Engineer: The target is a DUF2283 domain-containing protein from Microcystis aeruginosa, and the binder is an antibody Fv.

Target sequence: MYTGLGKLSIQSEKWRSGVVMFLNVKFCYEIQHFWAITSINIQSYLNFAKMIHALPQQDFWTAYDAKADILYINFYQPSLPADDSELTDNDVIIRYQADKIIGLSILNVSKIQSSQ

Starting design: VH: EVQLVESGGGLVQPKGSLKLSCAASGFDISEYRMNWVRQAPGKGLEWVARIVIINGKPVTYYADSVKDRFTISRDDSQSMLYLQMNNLKTEDTAMYYCVRSSFAYWGQGTSVTVSS VL: DIQMTQSPASLSASVGETVTITCRASGNINGMLAWFQQKQGKSPQLLVYNVNTLEDGVPSRFSGSGSGTQYSLKINSLQPEDFGSYYCQHNYLNQRTFGGGTKLEIK

In silico complex, binder last:
């Protein structure tokens, strides 16, 4: 993990100059890219693969909105607009187009219980 | 050819009961969500009830105007949709339509008159 | 609950004219908006779904538009068979609410 970020942010105290602010912004941007490229939890994705293997529909793409705590699952690329929907008692919105299921919106992802 | 045929309408007194039927043909009813929609004489359309299969179990939704008085049900093996109407009121007087989920296929309707 | 406010309630027009019917949702319906035509004594028929997608067999003189909470049905070059009642409907979540309707009459 890069512990050097703390020291660079301390140096930005002098910043009243556009040069210093520009350098700090560029450095933070590059660190985010470095961290995203060099770190991965493979075991988490192996567990995900086991769950995908057990699903009846295995072709889909997902997007997680962490601010809203919603996982979008889409069965078509690009995503299709819905003409009908249903909210289940499990906090899942089923999205339809012309009577075909085109995706799911899973609400409150962080609160899902792992009970069976 | 998709067909929906309603039956069971008629003249009934207030606080009476009536059971409407809808025979579906030309498609597998188990793959679709099903609705009842009504229209009072000279008035607009009003959605009444909806039934859907989620996780192998029927899930039902009702308009507030009929909740706790009407029960939607289905028999997928017989390709039938039902609406049990209890404690009928004069404002329930309407043409009742059986409608498939995309709302592209409507029956011809069955007339219900609630009058003393 | 999301309510649908449709206007006008009635409209008189001549054959060949262009008319527009509007529908306002009281909240977000994510484009799950349909339009229906009903001729007197007949079942309603789907014209447009998903805001602007024509149902098979519907003439191209019909068009839907809108986003957010405001939606419209436009009928170009009215024909004699276009007179009747028109309804909007949302299919968002567990409600299926129709607008109050617009009766389109020949002038």

How does the antibody sit?

Analyst: Structures and outcomes here are computed rather than measured, each effect coming from a comparison of modelled interfaces. Numbering is sequential along each chain.

The antibody covers an acidic patch of strands and loops, from target P81 to D99. Heavy-chain R33 forms salt bridges with target D84 and D99, while heavy-chain R50 and light-chain R96 each pair with target D84 and E86. Light-chain N91, L93 and N94 hydrogen-bond along target S85 and L87, and light-chain M32 lies across target A82 to S85. This design is the incumbent until another beats it.

Engineer: How does light-chain N50Y, in CDR-L2, alter predicted recognition of the target?

Analyst: Recognition is essentially unchanged, so the incumbent stays. The asparagine rests against target P81 and D83, the tyrosine against P81 alone. Heavy-chain R100 gains a salt bridge to target D99, but light-chain N91 loses its backbone bond to target S85, and such shifts may cancel.

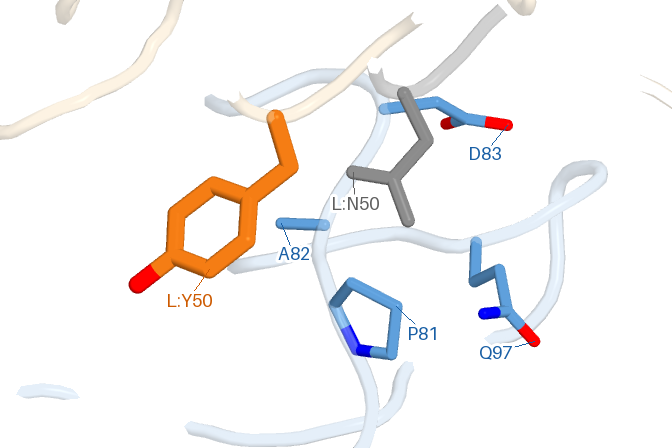
Light-chain N50Y near target P81 and D83, with the old side chain gray, the new one orange and target residues blue. The close-ups each come from a single predicted structure, whose polar contacts are dashed; the text counts only contacts that most of the models share.

Engineer: Would heavy-chain Y32H, in CDR-H1, be a gain or a loss for binding?

Analyst: A predicted gain, and it becomes the incumbent. Both rings lie against target D99, so the benefit may come from their neighbours. Heavy-chain R100 now pairs with D99, heavy-chain R33 trades that partner for the backbone of target A98, and heavy-chain Y61 meets target E86.

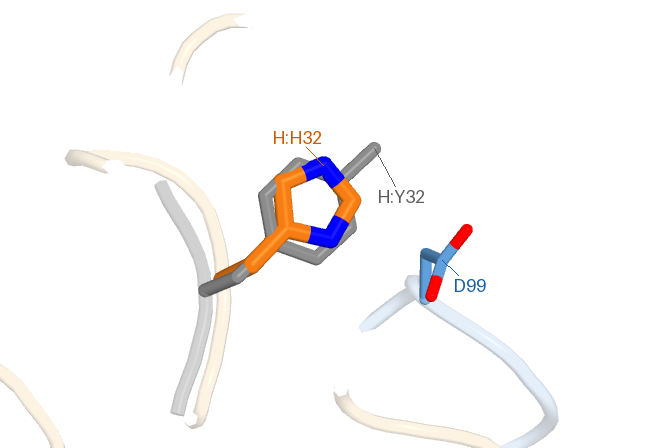
Heavy-chain Y32H beside target D99.

Engineer: Will the target be bound less tightly after heavy-chain V52I and S101Y with light-chain M32V?

Analyst: Yes, far less tightly, by prediction. In CDR-H2, I52 keeps the contact with target E86. In CDR-H3, Y101 abandons a hydrogen bond to target D99 for contacts with D83 and D84. In CDR-L1, V32 reaches only target D83, where methionine spans A82 to S85. That lost coverage could matter, but the edits cannot be judged separately.

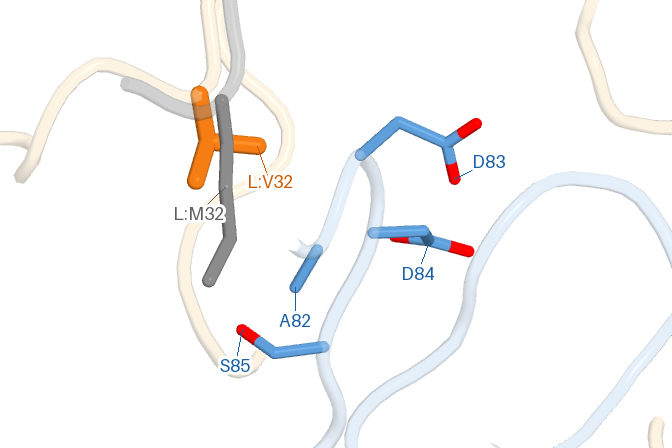
Light-chain M32V with target A82, D83, D84 and S85.

Engineer: Say whether light-chain N94S, in CDR-L3, raises binding.

Analyst: It doesn't; it lowers predicted binding. Asparagine leans on target L87 and hydrogen-bonds to its backbone, whereas serine only grazes it. Serine is polar too, but probably too short to make that bond.

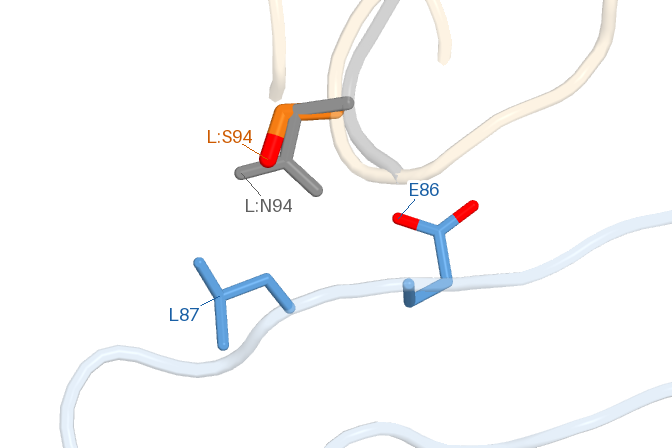
Light-chain N94S near target E86 and L87.

Engineer: Is the design with heavy-chain I54Q and light-chain Y92I and N94H a stronger binder?

Analyst: No, it is predicted to be weaker. In CDR-H2, Q54 gives up a hydrophobic contact with target I94 for a hydrogen bond to E86. In CDR-L3, I92 meets target I93, where the tyrosine only brushes S85. H94 stays against target L87 but lacks the backbone bond. That echoes N94S, though any of these edits may contribute.

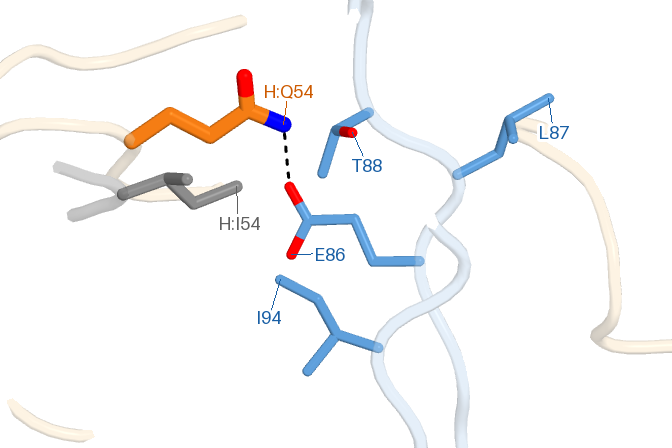
Heavy-chain I54Q among target E86, L87, T88 and I94.

Engineer: What is the expected binding outcome of heavy-chain G56N?

Analyst: Probably unchanged binding, and the incumbent stays. Neither glycine nor asparagine makes lasting contact with the target from this part of CDR-H2, so the added amide seems to have nothing to act on.

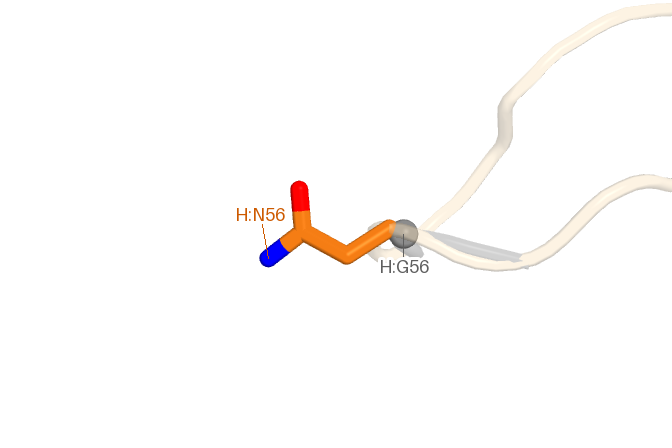
Heavy-chain G56N, with no target residue close enough to draw.

Engineer: How does heavy-chain R33S, in CDR-H1, alter recognition?

Analyst: Predicted recognition worsens sharply. The arginine pairs with target D84, lies against Y96 and bonds to the backbone of A98. With serine, the complex cannot be placed reliably, so there are no new contacts to describe. Serine has neither the charge nor the reach, which suggests that this arginine anchors the interface.

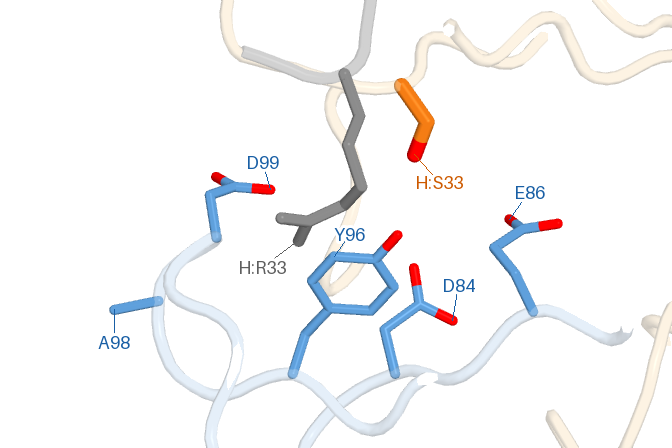
Heavy-chain R33S with target D84, E86, Y96, A98 and D99.

Engineer: Would heavy-chain R100Y, in CDR-H3, be a gain or a loss?

Analyst: A loss in predicted binding. Tyrosine still touches target D99 and hydrogen-bonds to it, but the salt bridge is gone. A neutral hydroxyl is presumably a poorer partner for that carboxylate, and a new bond from light-chain N50 to the backbone of target D83 does not compensate.

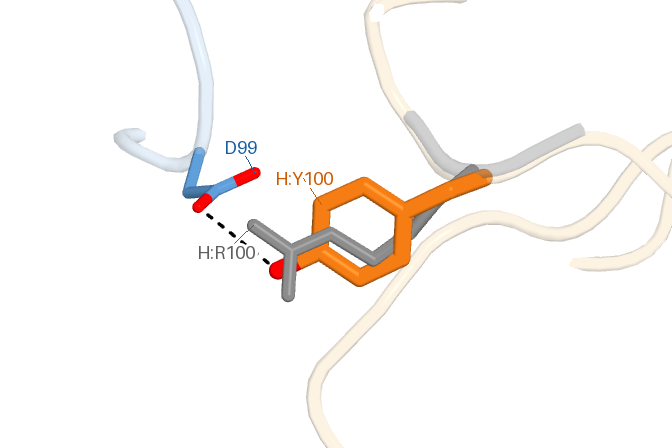
Heavy-chain R100Y beside target D99.

Engineer: Will the target be bound less tightly after heavy-chain R33A with light-chain Y92A and N94L?

Analyst: Yes, the prediction is far less tightly, and the binding arrangement is uncertain. Alanine cannot reproduce the arginine's links to target D84 and A98, and leucine's side chain cannot bond to the backbone of target L87. Light-chain Y92 has only a faint contact with target S85 to lose. Given R33S, removing the arginine may suffice, but it is not isolated here.

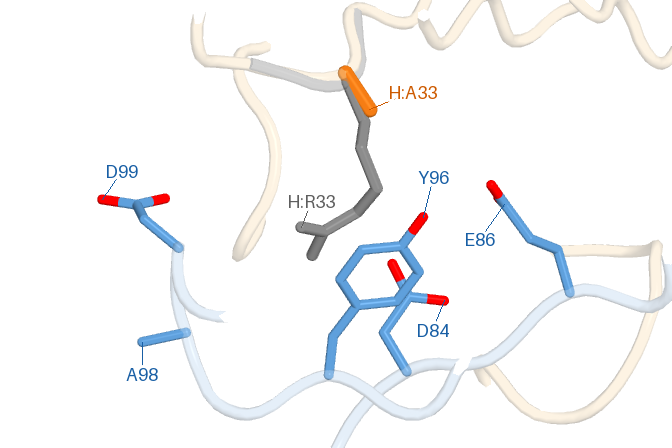
Heavy-chain R33A, laid onto the earlier design's pose, with target D84, Y96 and A98.

Engineer: Say whether heavy-chain R50N, in CDR-H2, raises binding.

Analyst: It doesn't; predicted binding falls steeply. Salt bridges to target D84 and E86 give way to a hydrogen bond with E86. Heavy-chain R33 picks up target E86 and D99, yet that does not rescue the design. These closely spaced acids appear to need a positive partner at heavy-chain position 50 as well.

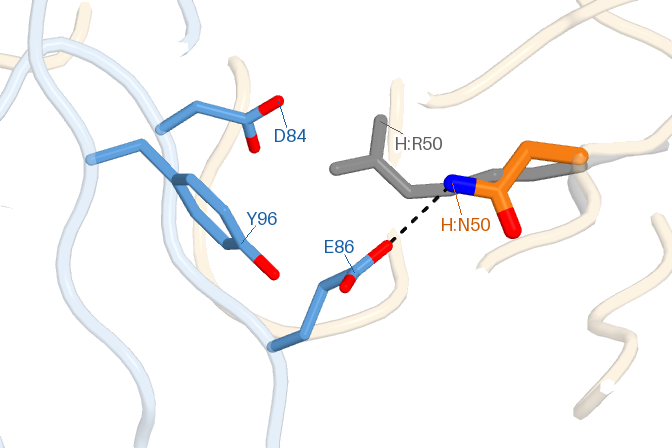
Heavy-chain R50N with target D84, E86 and Y96.

Engineer: Is the heavy-chain S102D design, edited in CDR-H3, a stronger binder?

Analyst: No, it is modelled as much weaker. Serine rests against target A98, while aspartate only skims D99. Heavy-chain R50 loses its salt bridge to target D84, and heavy-chain R100 its bridge to D99. A negative charge among the target's acids probably repels them and unsettles nearby pairings.

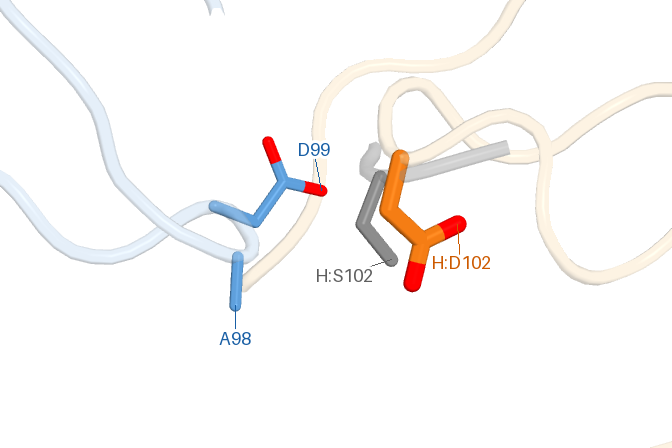
Heavy-chain S102D near target A98 and D99.

Engineer: What is the expected outcome of heavy-chain R33K with light-chain Y92G and L93H?

Analyst: Probably greatly diminished binding. K33 pairs with target D84 and D99 and still touches Y96, but lacks the bond to A98. In CDR-L3, G92 remains marginal, and H93 keeps leucine's contacts with target S85 and I93. Heavy-chain I54 loses target I94, and heavy-chain R100 loses D99. Keeping the charge does not protect this combination, though the lysine cannot be singled out.

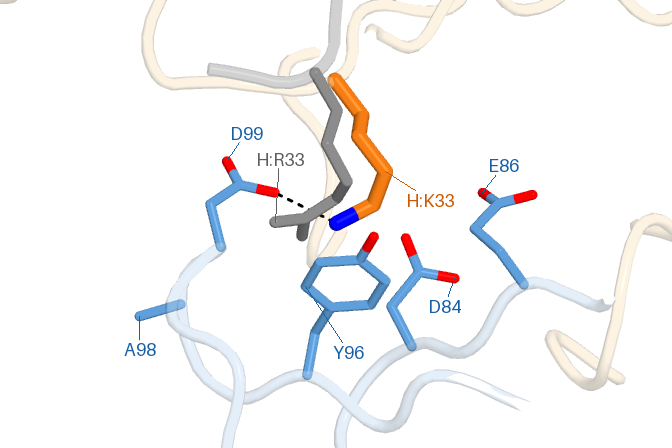
Heavy-chain R33K with target D84, E86, Y96, A98 and D99.

Engineer: How does light-chain R96K, in CDR-L3, alter recognition?

Analyst: Predicted recognition improves, making this the incumbent, with heavy-chain Y32H retained. Lysine keeps both the salt bridge to target D84 and the bond to the backbone of S85. Its slimmer tip might fit better, but the contacts do not explain the gain.

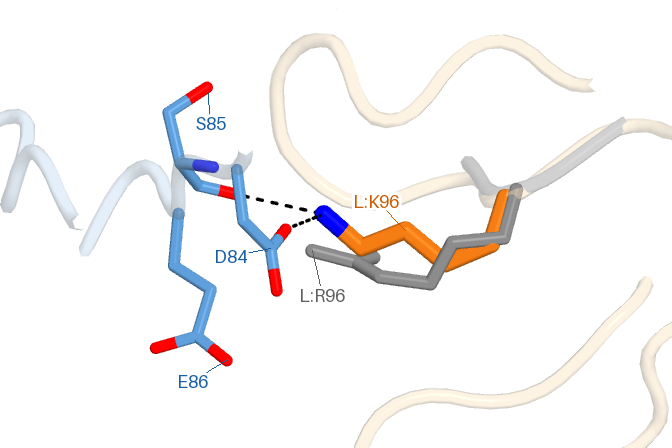
Light-chain R96K with target D84, S85 and E86.

Engineer: Would heavy-chain S102L be a gain or a loss?

Analyst: Neither one, by prediction, so it is not kept. Contact moves from target A98 to D83 and D84, while heavy-chain S101 loses its hydrogen bond to target D99. Since leucine is tolerated, the trouble with aspartate here looks more like charge than size.

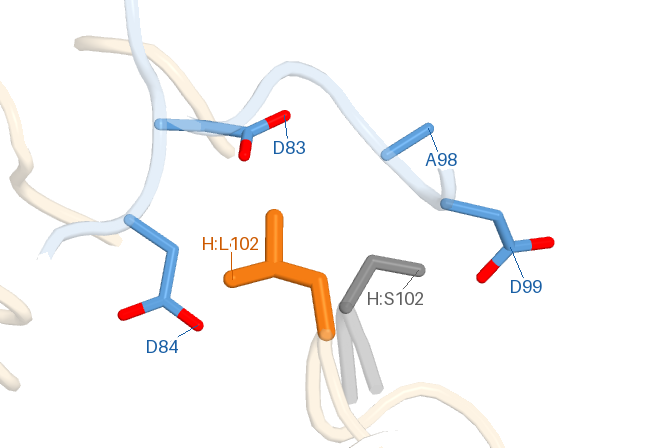
Heavy-chain S102L among target D83, D84, A98 and D99.

Engineer: Will the target be bound less tightly after heavy-chain S101G with light-chain N50A and T53K?

Analyst: No, it is predicted to be bound more tightly, and all three enter the incumbent. G101 gives up the hydrogen bond to target D99. In CDR-L2, A50 keeps only target D83, dropping P81 and A82, while K53 reaches target P81 and Q97 where threonine has no steady contact.

Heavy-chain R33 trades target A98 for salt bridges with E86 and D99, heavy-chain S102 bonds to target D84, and heavy-chain H32 and R100 let go of D99. The smaller side chains may allow this resettling, but the credit belongs to the set.

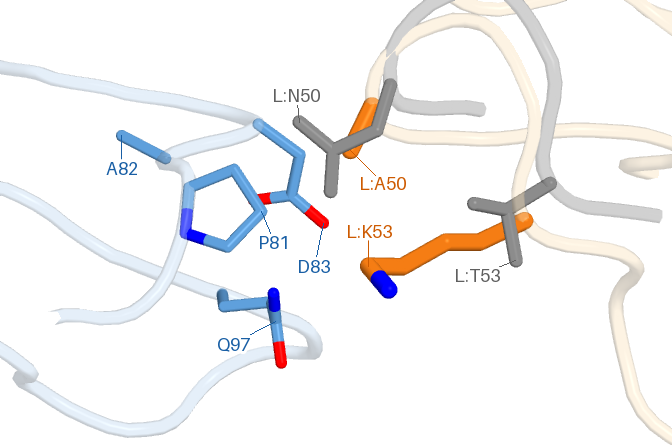
Light-chain N50A and T53K with target P81, A82, D83 and Q97.

Engineer: Say whether heavy-chain S102R raises binding.

Analyst: It doesn't; predicted binding is flat, and serine stays. Serine now hydrogen-bonds to target D84 and D99. Arginine makes a salt bridge with D99 and touches A98 but gives up D84, and light-chain K53 loses target P81 and Q97. The added charge seems merely to offset those losses.

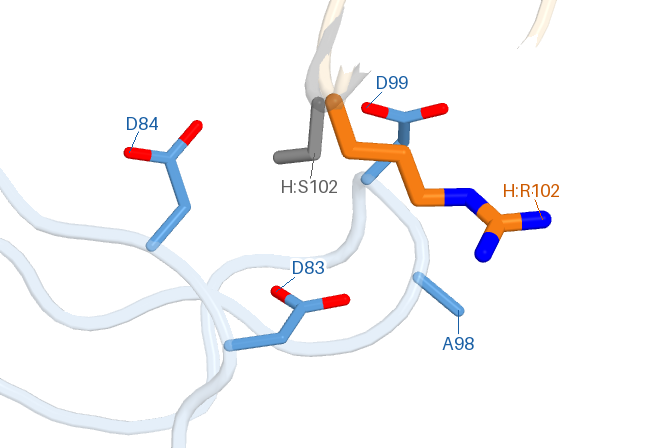
Heavy-chain S102R among target D83, D84, A98 and D99.

Engineer: Is the design with heavy-chain R50D and light-chain Y49V and N91G a stronger binder?

Analyst: No, it is a far weaker binder in the prediction. D50 replaces salt bridges to target D84 and E86 with a like charge beside E86. In the framework, V49 keeps target D83 and exchanges A98 for Q97. In CDR-L3, G91 retains the backbone bond to target S85 but loses D84. Charge reversal is the likeliest cause, given R50N, although the others may add to it.

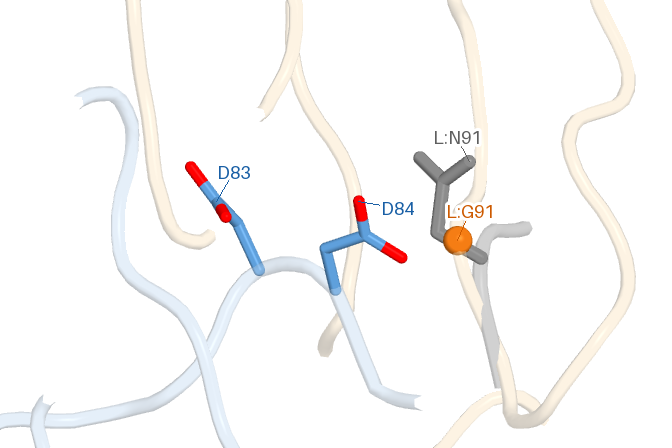
Light-chain N91G beside target D83 and D84.

Engineer: What is the expected outcome of heavy-chain S102Y with light-chain Y49I and K96L?

Analyst: Probably diminished binding. Y102 lies against target A98 and D99, keeping its backbone bond to D99 but losing the side-chain bonds to D84 and D99. I49 holds target D83 without A98. L96 drops away from the target, forfeiting D84 and S85, and heavy-chain R33 and R50 both lose their bridges to target E86. Other bulky residues are tolerated at heavy-chain position 102, so I suspect the missing lysine, without proof.

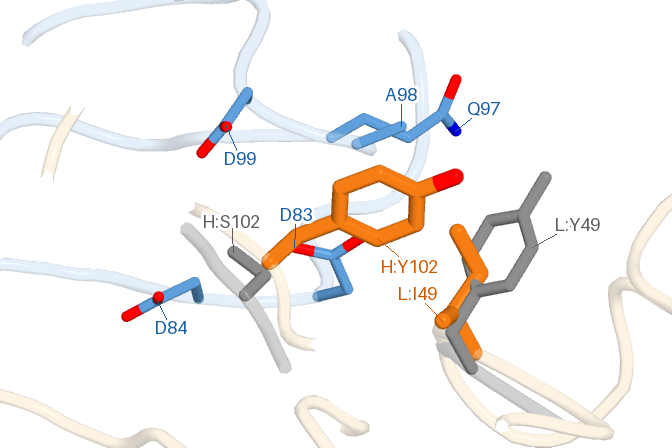
Heavy-chain S102Y and light-chain Y49I with target D83, D84, Q97, A98 and D99.

Engineer: Which design comes out best overall?

Analyst: The incumbent carrying heavy-chain Y32H and S101G with light-chain N50A, T53K and R96K. Its predicted binding is far better than the starting design's, and its interface is modelled with confidence.

Final design: VH: EVQLVESGGGLVQPKGSLKLSCAASGFDISEHRMNWVRQAPGKGLEWVARIVIINGKPVTYYADSVKDRFTISRDDSQSMLYLQMNNLKTEDTAMYYCVRGSFAYWGQGTSVTVSS VL: DIQMTQSPASLSASVGETVTITCRASGNINGMLAWFQQKQGKSPQLLVYAVNKLEDGVPSRFSGSGSGTQYSLKINSLQPEDFGSYYCQHNYLNQKTFGGGTKLEIK

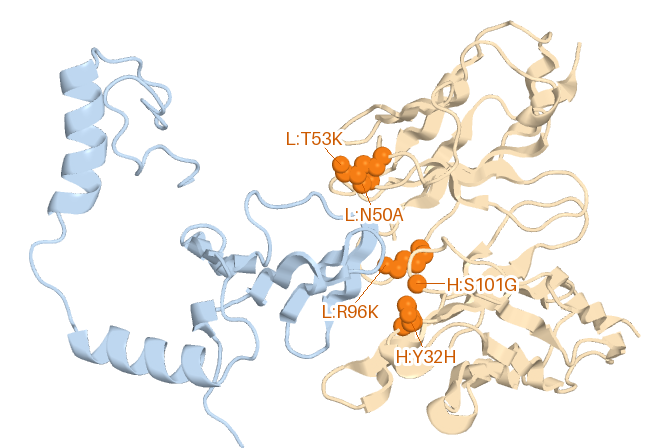
The final complex, with the target pale blue, the binder pale orange and side chains that differ from the start as orange spheres.

Engineer: What does this target want from a binder?

Analyst: The predictions favor positive side chains around target D84, E86 and D99: arginine at heavy-chain 33 and 50, and lysine at light-chain 96. Arginine also beats tyrosine at heavy-chain 100, although its salt bridge is absent from the final design.

They favor hydrogen bonds along target S85 and L87, from the light-chain backbone at 91 and 93 and from asparagine at 94. Light-chain M32 and heavy-chain V52, I54 and Y61 supply the surrounding packing, though none is tested alone. Histidine suits heavy-chain 32, and small residues at heavy-chain 101 and light-chain 50 do well together with lysine at light-chain 53.

They disfavor removing the central arginines, shortening light-chain N94, or placing acids near the target's own. Extra bulk or positive charge at heavy-chain 102 is tolerated but brings no predicted gain.